Nanobody mutants against an Aspergillus crystallin-domain protein

The target is a beta/gamma crystallin 'Greek key' domain-containing protein from Aspergillus.

Target sequence: MRSSSFLILATALLPSAFARILSEVGTLYSGPNANGYKQWAKIDGRCRRLNPRLAENVGSLYIGEGASCDLFEDTRCEKYVYEVKPTGEDNLFDSGVGYISNSVRCDYFKDVYRVQDF

Starting nanobody binder, numbered sequentially: QVQLVETGGGSVQAGDSLTLSCAASERIDDNSVIGWYRQVPGKEREPVAALILWKGRTNYADSVEGRFTISRDNAKNTMYLRMSSLKPEDTAVYYCAATKIDRLSGLFQYWGQGTQVTVSS

In silico complex, binder last:
Amino acid sequence: MRSSSFLILATALLPSAFARILSEVGTLYSGPNANGYKQWAKIDGRCRRLNPRLAENVGSLYIGEGASCDLFEDTRCEKYVYEVKPTGEDNLFDSGVGYISNSVRCDYFKDVYRVQDF
Amino acid sequence: QVQLVETGGGSVQAGDSLTLSCAASERIDDNSVIGWYRQVPGKEREPVAALILWKGRTNYADSVEGRFTISRDNAKNTMYLRMSSLKPEDTAVYYCAATKIDRLSGLFQYWGQGTQVTVSS
Repeated sequence: MRSSSFLILATALLPSAFARILSEVGTLYSGPNANGYKQWAKIDGRCRRLNPRLAENVGSLYIGEGASCDLFEDTRCEKYVYEVKPTGEDNLFDSGVGYISNSVRCDYFKDVYRVQDF
Repeated sequence: QVQLVETGGGSVQAGDSLTLSCAASERIDDNSVIGWYRQVPGKEREPVAALILWKGRTNYADSVEGRFTISRDNAKNTMYLRMSSLKPEDTAVYYCAATKIDRLSGLFQYWGQGTQVTVSS
């Protein structure tokens, strides 16, 4: 009975994965503050090469709660540079990261996967 | 901690040239990106030029490409922005910055205090 009540409370405190309205993509822009050419990156843990207009020219990146995007210097997500956390970065040129990025990998945090499998 | 100091700002006429200097208090590691940025009061700071030290590659904002040149003198721990064909639209406070990129420790960034450039018609 107490274990059942505890499980009910834990379930009631966690939104369902689909009720959270999780973003399916991170969004990259060639200019700061969501300006310029746009590329989407699906949040699926797979490496994506940046389009030529964004390669070494990433001005901003936005990602919803529960996920982050890693930026890499190479085109195969092997040379890690920087993690963009929720809710994103308005200006990746301020740090120089936007000048050196050539691939991106976006994924949900591990705790999102545990709740989503729930 | 690295300190950056900009010099060389001033007032000039449209069409003139001006070179900004950015002196670093110690050597900037080759795993760094150095850059120049500018800000007009009431507007967001914008990138102007960057030099990726380990690649020797430069990037320029579209508005300055062909007119501005970023460079570094390793012997003097000094970075430069050579500006030619200046326009009134180039009027701003110019900042230098250096970002050390360490895959294990993350980013370490340093900014200068800024130097005013004023370009009259």

All structures and binding outcomes here are predictions, untested by experiment.

Think of p.Ile52Asp/p.Asn59Leu/p.Arg103Tyr as a large predicted downgrade from the starting binder, the current lead. The mutant has no reliable pose. In the lead, binder Ile52 rests against target Tyr99 and Ile100, an oily spot that probably disfavors aspartate. Leucine cannot reproduce binder Asn59's hydrogen bond to the backbone of target Glu56, while binder Arg103 only grazes the target.

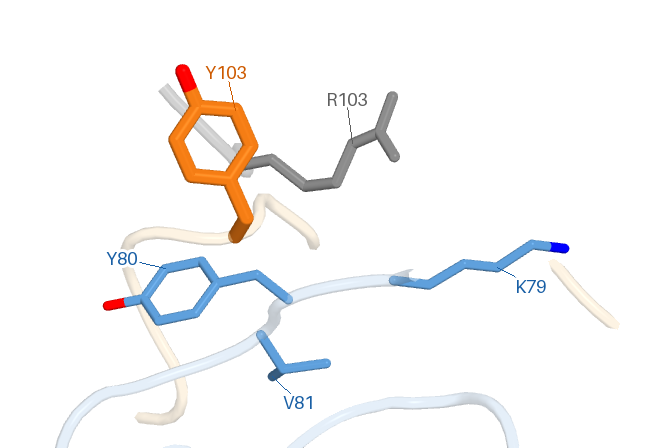
Binder p.Arg103Tyr, overlaid on the earlier pose near target Lys79, Tyr80 and Val81, with the old side chain gray, the new orange and target residues blue. Dashes in these pictures mark polar contacts in a single prediction; the discussion ignores those that don't recur across predictions.

Carrying p.Ile52Thr/p.Trp54Arg/p.Ser105Arg, the binder is predicted to be weaker than the current lead, and its placement is uncertain. Binder Trp54 hydrogen-bonds to target Glu73 and leans on target Ile100. Arginine could pair with the acid but lacks the broad ring, and threonine removes nonpolar surface nearby. Binder Ser105 has no lasting contact to lose.

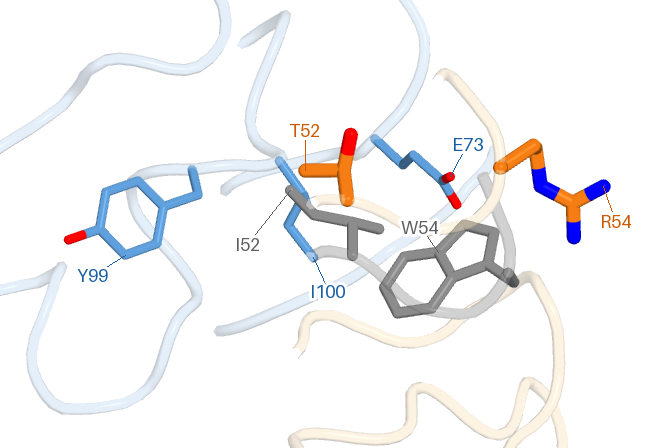
Binder p.Trp54Arg and p.Ile52Thr beside target Glu73, Tyr99 and Ile100.

Change: p.Arg57Lys/p.Gln109Tyr. Predicted effect on the binder's hold: much looser. No dependable pose emerges. Binder Arg57 forms a salt bridge with target Glu56 and a hydrogen bond to the backbone of target Tyr99; binder Gln109 bonds to the backbone of target Asp94. Both backbone links may be at risk.

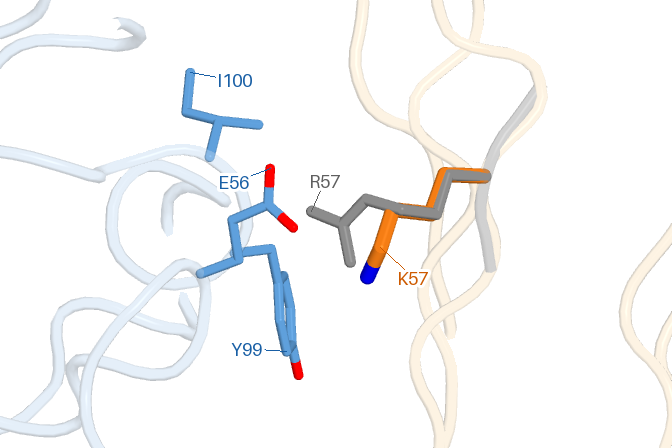
Binder p.Arg57Lys, overlaid on the earlier pose near target Glu56, Tyr99 and Ile100.

Following p.Lys55Tyr/p.Arg57Leu/p.Asn59Asp, the modelled complex is far less stable, with no settled arrangement. In the lead, binder Lys55 pairs with target Glu56 and Glu73, and binder Arg57 also with target Glu56. Removing both positive charges and adding a negative one probably spoils the match to this acidic patch.

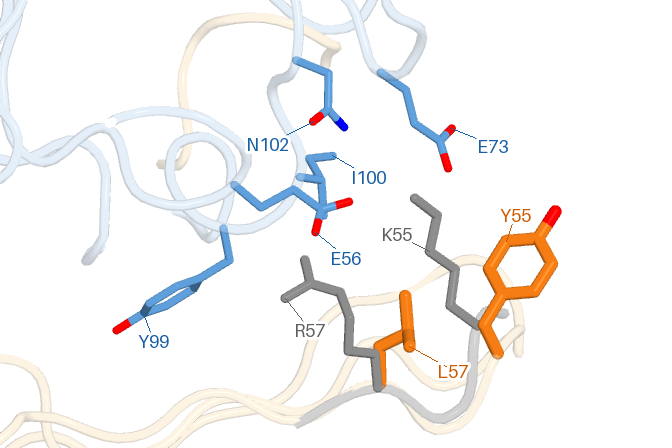
Binder p.Lys55Tyr and p.Arg57Leu, overlaid on the earlier pose near target Glu56, Glu73 and Tyr99.

Under p.Val33Leu/p.Ile52Leu, the interface is expected to become much weaker. The mutant cannot be placed reliably. Binder Val33 sits against target Gly96, and binder Ile52 against target Tyr99 and Ile100. Leucine stays hydrophobic but branches farther from the backbone, so shape may matter here.

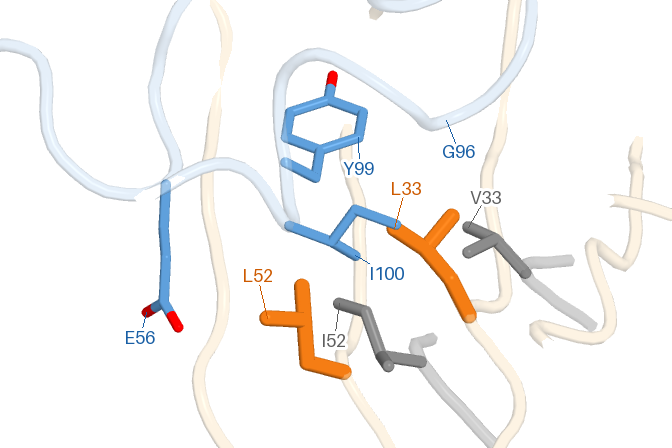
Binder p.Val33Leu and p.Ile52Leu beside target Gly96, Tyr99 and Ile100.

With p.Ile52Thr/p.Arg57Lys in place, the binder is predicted to outbind the current lead, and replaces it. Binder Thr52 only brushes target Tyr99 and Ile100. Binder Lys57 keeps the salt bridge to target Glu56 but drops the backbone bond to target Tyr99. These thinner contacts do not explain the gain, though suspicion for the earlier losses shifts toward the changes at binder 54, 105 and 109.

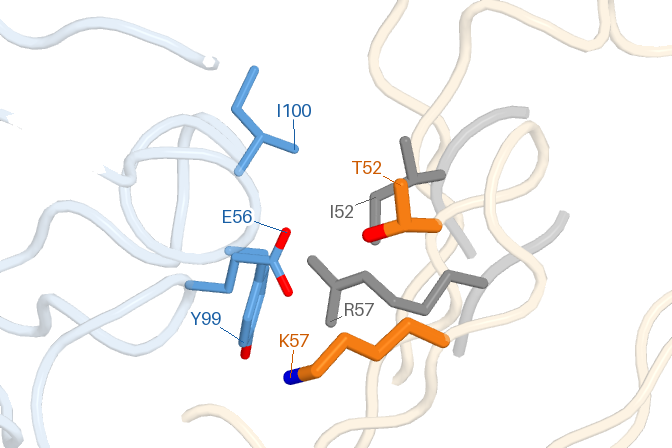
Binder p.Arg57Lys and p.Ile52Thr beside target Glu56, Tyr99 and Ile100.

Think of p.Ala50Ile/p.Thr52Leu/p.Gln109Thr as a steep downgrade in predicted binding. The pose is unresolved. Binder Ala50 already lies against target Tyr99, so enlarging it along with binder 52 may crowd the ring. Threonine may also be too short for binder Gln109's bond to target Asp94.

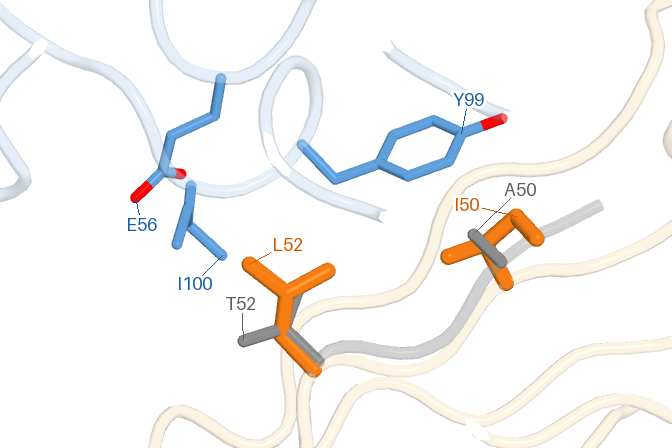
Binder p.Thr52Leu and p.Ala50Ile beside target Glu56, Tyr99 and Ile100.

Carrying p.Thr52Asp/p.Arg103Ile, the binder is predicted to be far weaker than the current lead and finds no convincing pose. Aspartate again brings charge toward target Tyr99 and Ile100. However, binder Arg103, which skims target Lys79 and Tyr80, is replaced in both aspartate mutants, so either could be responsible.

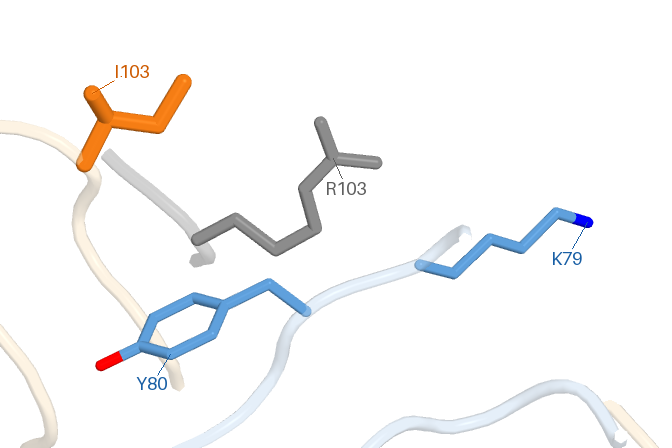
Binder p.Arg103Ile, overlaid on the earlier pose near target Lys79 and Tyr80.

Change: p.Ala50Trp/p.Leu107Val/p.Gln109His. Predicted effect on the binder's hold: far looser. Placement is unreliable. Tryptophan may not fit where binder Ala50 meets target Tyr99. The other changes shorten binder Leu107, which touches target Tyr82 and Val97, and replace the glutamine bonded to target Asp94.

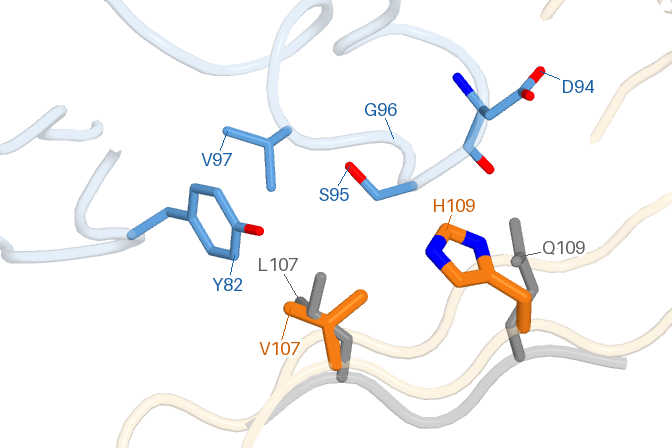
Binder p.Leu107Val and p.Gln109His, overlaid on the earlier pose near target Tyr82, Asp94 and Val97.

Following p.Val33Trp/p.Ile101Met/p.Arg103Tyr, the predicted complex is much less stable and lacks a trustworthy pose. Binder Val33 now rests on target Tyr99, and binder Ile101 on target Ile100. A bulky ring at binder 33 could obstruct this helical patch, although that change is not isolated.

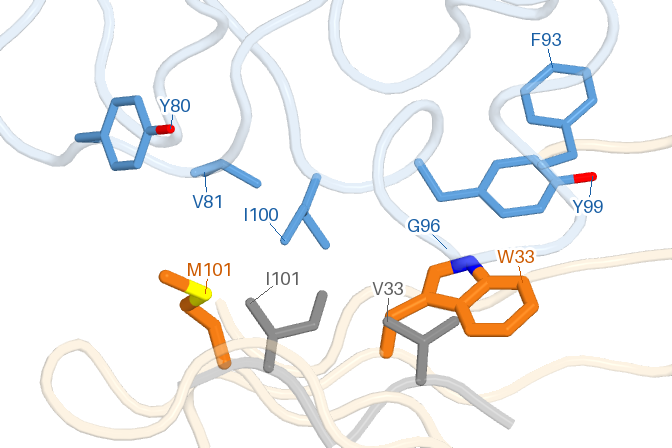
Binder p.Val33Trp and p.Ile101Met beside target Gly96, Tyr99 and Ile100.

Under p.Ala50Arg/p.Thr52Asn/p.Leu107Arg, the modelled interface becomes far weaker, with no clear binding orientation. Long, charged side chains replace binder Ala50, against target Tyr99, and binder Leu107, against target Tyr82 and Val97. Crowding at binder 50 would fit all the substitutions tried there.

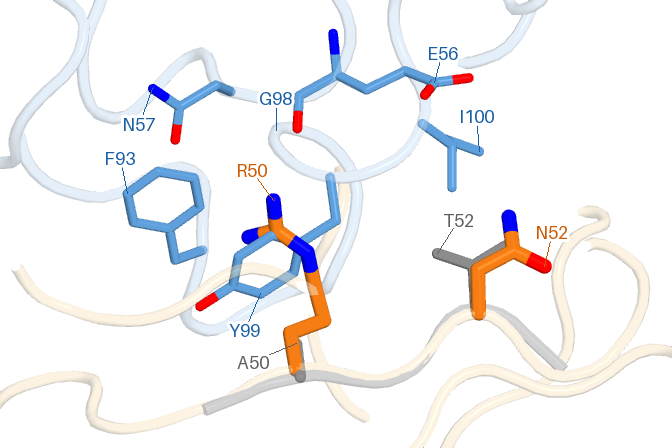
Binder p.Ala50Arg and p.Thr52Asn, overlaid on the earlier pose near target Glu56, Tyr99 and Ile100.

With p.Val33Ile/p.Ser105Arg/p.Leu107Arg in place, the binder is predicted to surpass the current lead and is carried forward. The pose shifts. Binder Ile33 spans target Gly96, Tyr99 and Ile100, where valine met Tyr99, while the new arginines only graze the target around Ser95. Binder Leu104 reaches target Val97, and binder Phe108 gains a backbone-to-backbone hydrogen bond with target Asp94. These gains may outweigh the loss of binder Arg45's salt bridge to target Asp94 and binder Tyr37's packing against target Phe93 and Asp94.

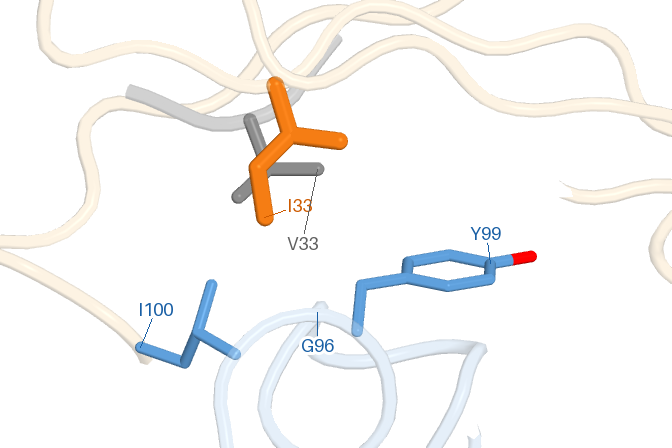
Binder p.Val33Ile beside target Gly96, Tyr99 and Ile100.

Think of p.Ile101Leu/p.Leu104Thr/p.Gly106Ala as a major downgrade in computed binding. Binder Leu101 still meets target Ile100, and binder Ala106 adds contact with target Gly96 and Val97. Binder Thr104, however, loses leucine's hold on target Val97 and Ile100, plausibly because it is shorter and more polar.

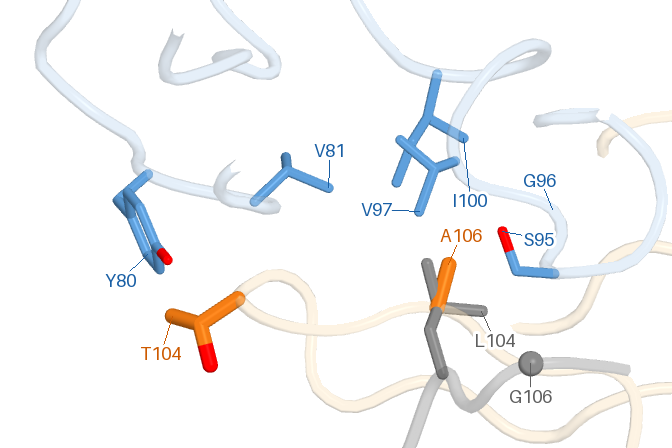
Binder p.Gly106Ala and p.Leu104Thr near target Gly96, Val97 and Ile100, with the old binder overlaid on the new pose.

Carrying p.Lys57Arg/p.Leu104Tyr, the binder is expected to be much weaker than the current lead. Binder Arg57 forms a salt bridge with target Glu56 and bonds to the backbone of target Ala55, and binder Arg45 regains target Asp94. Yet binder Tyr104 makes no lasting contact, suggesting that added polar links cannot replace leucine's hydrophobic fit.

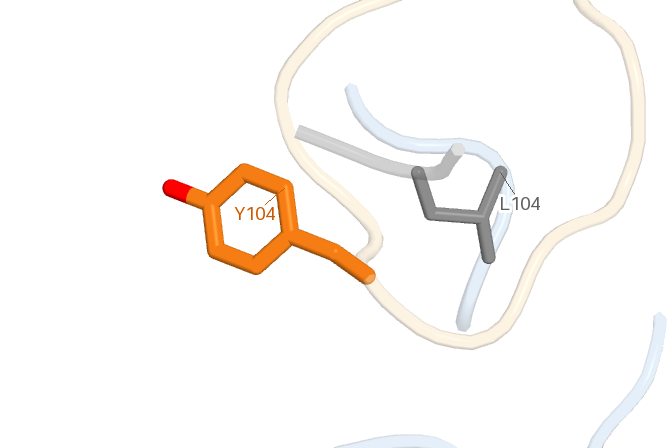
Binder p.Leu104Tyr, with the old binder overlaid on the new pose and no target residue close enough to draw.

Change: p.Ile33Leu/p.Thr99Ile/p.Leu104Arg. Predicted effect on the binder's hold: much looser. Binder Leu33 keeps target Tyr99 but loses Gly96 and Ile100, binder Arg104 disengages, and binder Phe108 loses its backbone bond. Closer contact from binder Ile99 to target Ser95 and restored packing by binder Tyr37 apparently cannot compensate.

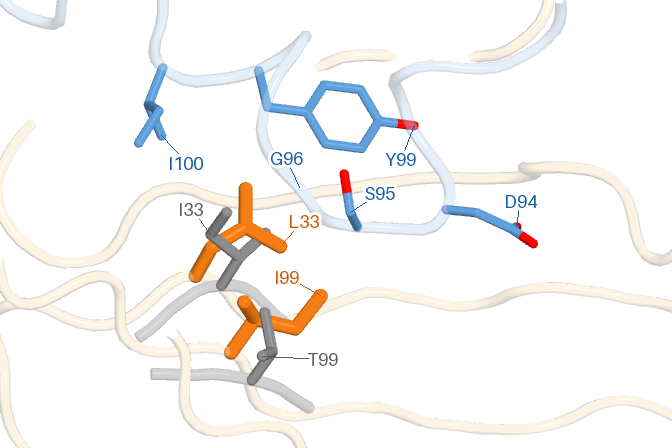
Binder p.Ile33Leu and p.Thr99Ile beside target Ser95, Gly96, Tyr99 and Ile100.

Following p.Asp29Ser/p.Thr52Val/p.Asp102Glu, the predicted complex is more stable, and this mutant becomes the current lead. Binder 29 and 102 make no lasting contact before or after. Binder Val52 settles against target Ile100, whereas threonine only skimmed target Tyr99; trading a hydroxyl for a methyl plausibly suits this nonpolar spot. Binder Trp54 gains a hydrogen bond to target Glu73, and binder Lys57 a salt bridge to target Glu56. Binder Leu104 exchanges target Val97 for Gly96, and binder Ile33 leaves target Tyr99.

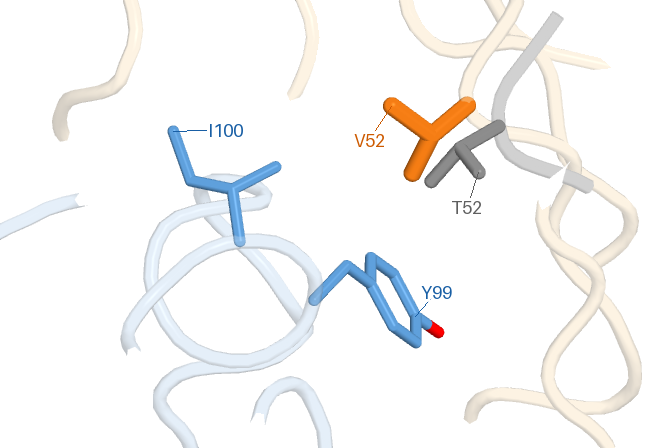
Binder p.Thr52Val beside target Tyr99 and Ile100.

Under p.Asp30Ser/p.Trp54Arg/p.Thr99Val, the interface is predicted to become far weaker. Binder Arg54 forms a salt bridge with target Glu73 but gives up tryptophan's contact with target Ile100. Binder Ser30 and Val99 make no lasting contact. Binder Lys57 loses its salt bridge, and binder Gly106 and Phe108 lose their backbone bonds to target Ser95 and Asp94, suggesting a widespread loosening.

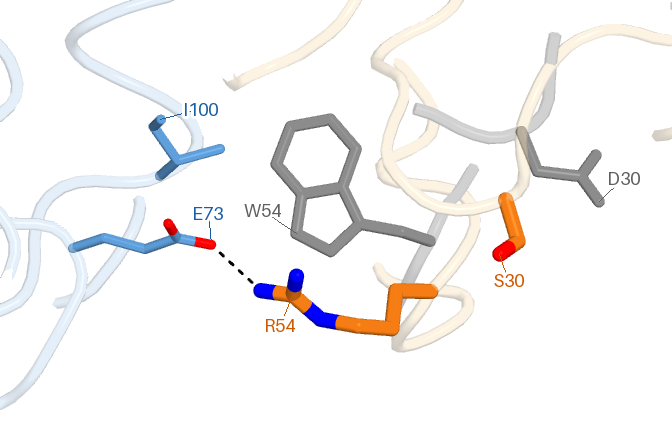
Binder p.Trp54Arg and p.Asp30Ser, with target Glu73 and Ile100.

With p.Ile33Pro/p.Leu104Ile/p.Arg105Leu in place, the binder is predicted to fall far short of the current lead, and its pose is uncertain. Proline may distort the binder backbone facing target Gly96, and isoleucine may not reproduce binder Leu104's fit against target Gly96 and Ile100. Binder Arg105 has only glancing contacts to lose.

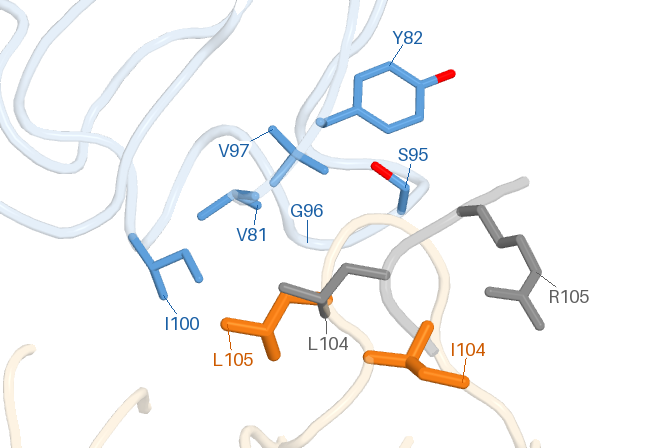
Binder p.Leu104Ile and p.Arg105Leu, overlaid on the earlier pose near target Tyr82, Gly96 and Ile100.

The best design carries p.Asp29Ser/p.Val33Ile/p.Ile52Val/p.Arg57Lys/p.Asp102Glu/p.Ser105Arg/p.Leu107Arg. It has a confidently modelled interface and is predicted to bind far better than the start.

Final sequence: QVQLVETGGGSVQAGDSLTLSCAASERISDNSIIGWYRQVPGKEREPVAALVLWKGKTNYADSVEGRFTISRDNAKNTMYLRMSSLKPEDTAVYYCAATKIERLRGRFQYWGQGTQVTVSS

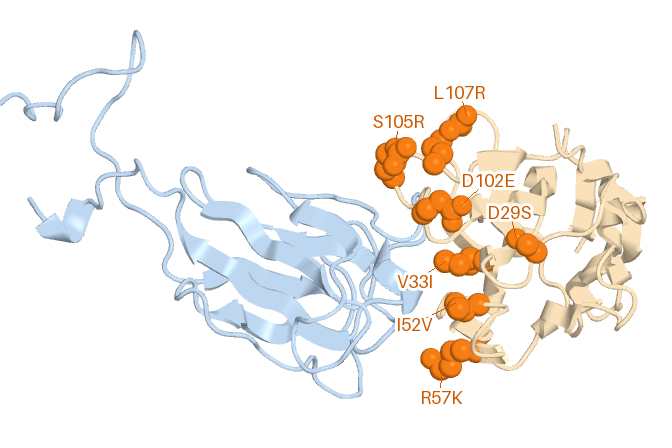
The final complex, with the target pale blue, the binder pale orange and side chains that differ from the start as orange spheres.

The predictions favor a close nonpolar fit over target Gly96, Tyr99 and Ile100: isoleucine at binder 33, alanine at 50, a compact beta-branched residue such as valine at 52, and leucine at 104. Binder Trp54 links this patch to target Glu73. Target Glu56 is well matched by positive charges at binder 55 and 57 and a backbone hydrogen bond from binder Asn59. Along the target loop from Phe93 to Ser95, the preferred pose uses binder Tyr37 and Pro47, plus the backbones of binder Gly106 and Phe108.

The predictions disfavor bulk at binder 50, leucine at 33 or 52, aspartate at 52, arginine at 54, stripping positive charge from 55 and 57, and every replacement tried for binder Leu104. Because all changes come in combination, these preferences remain inferences.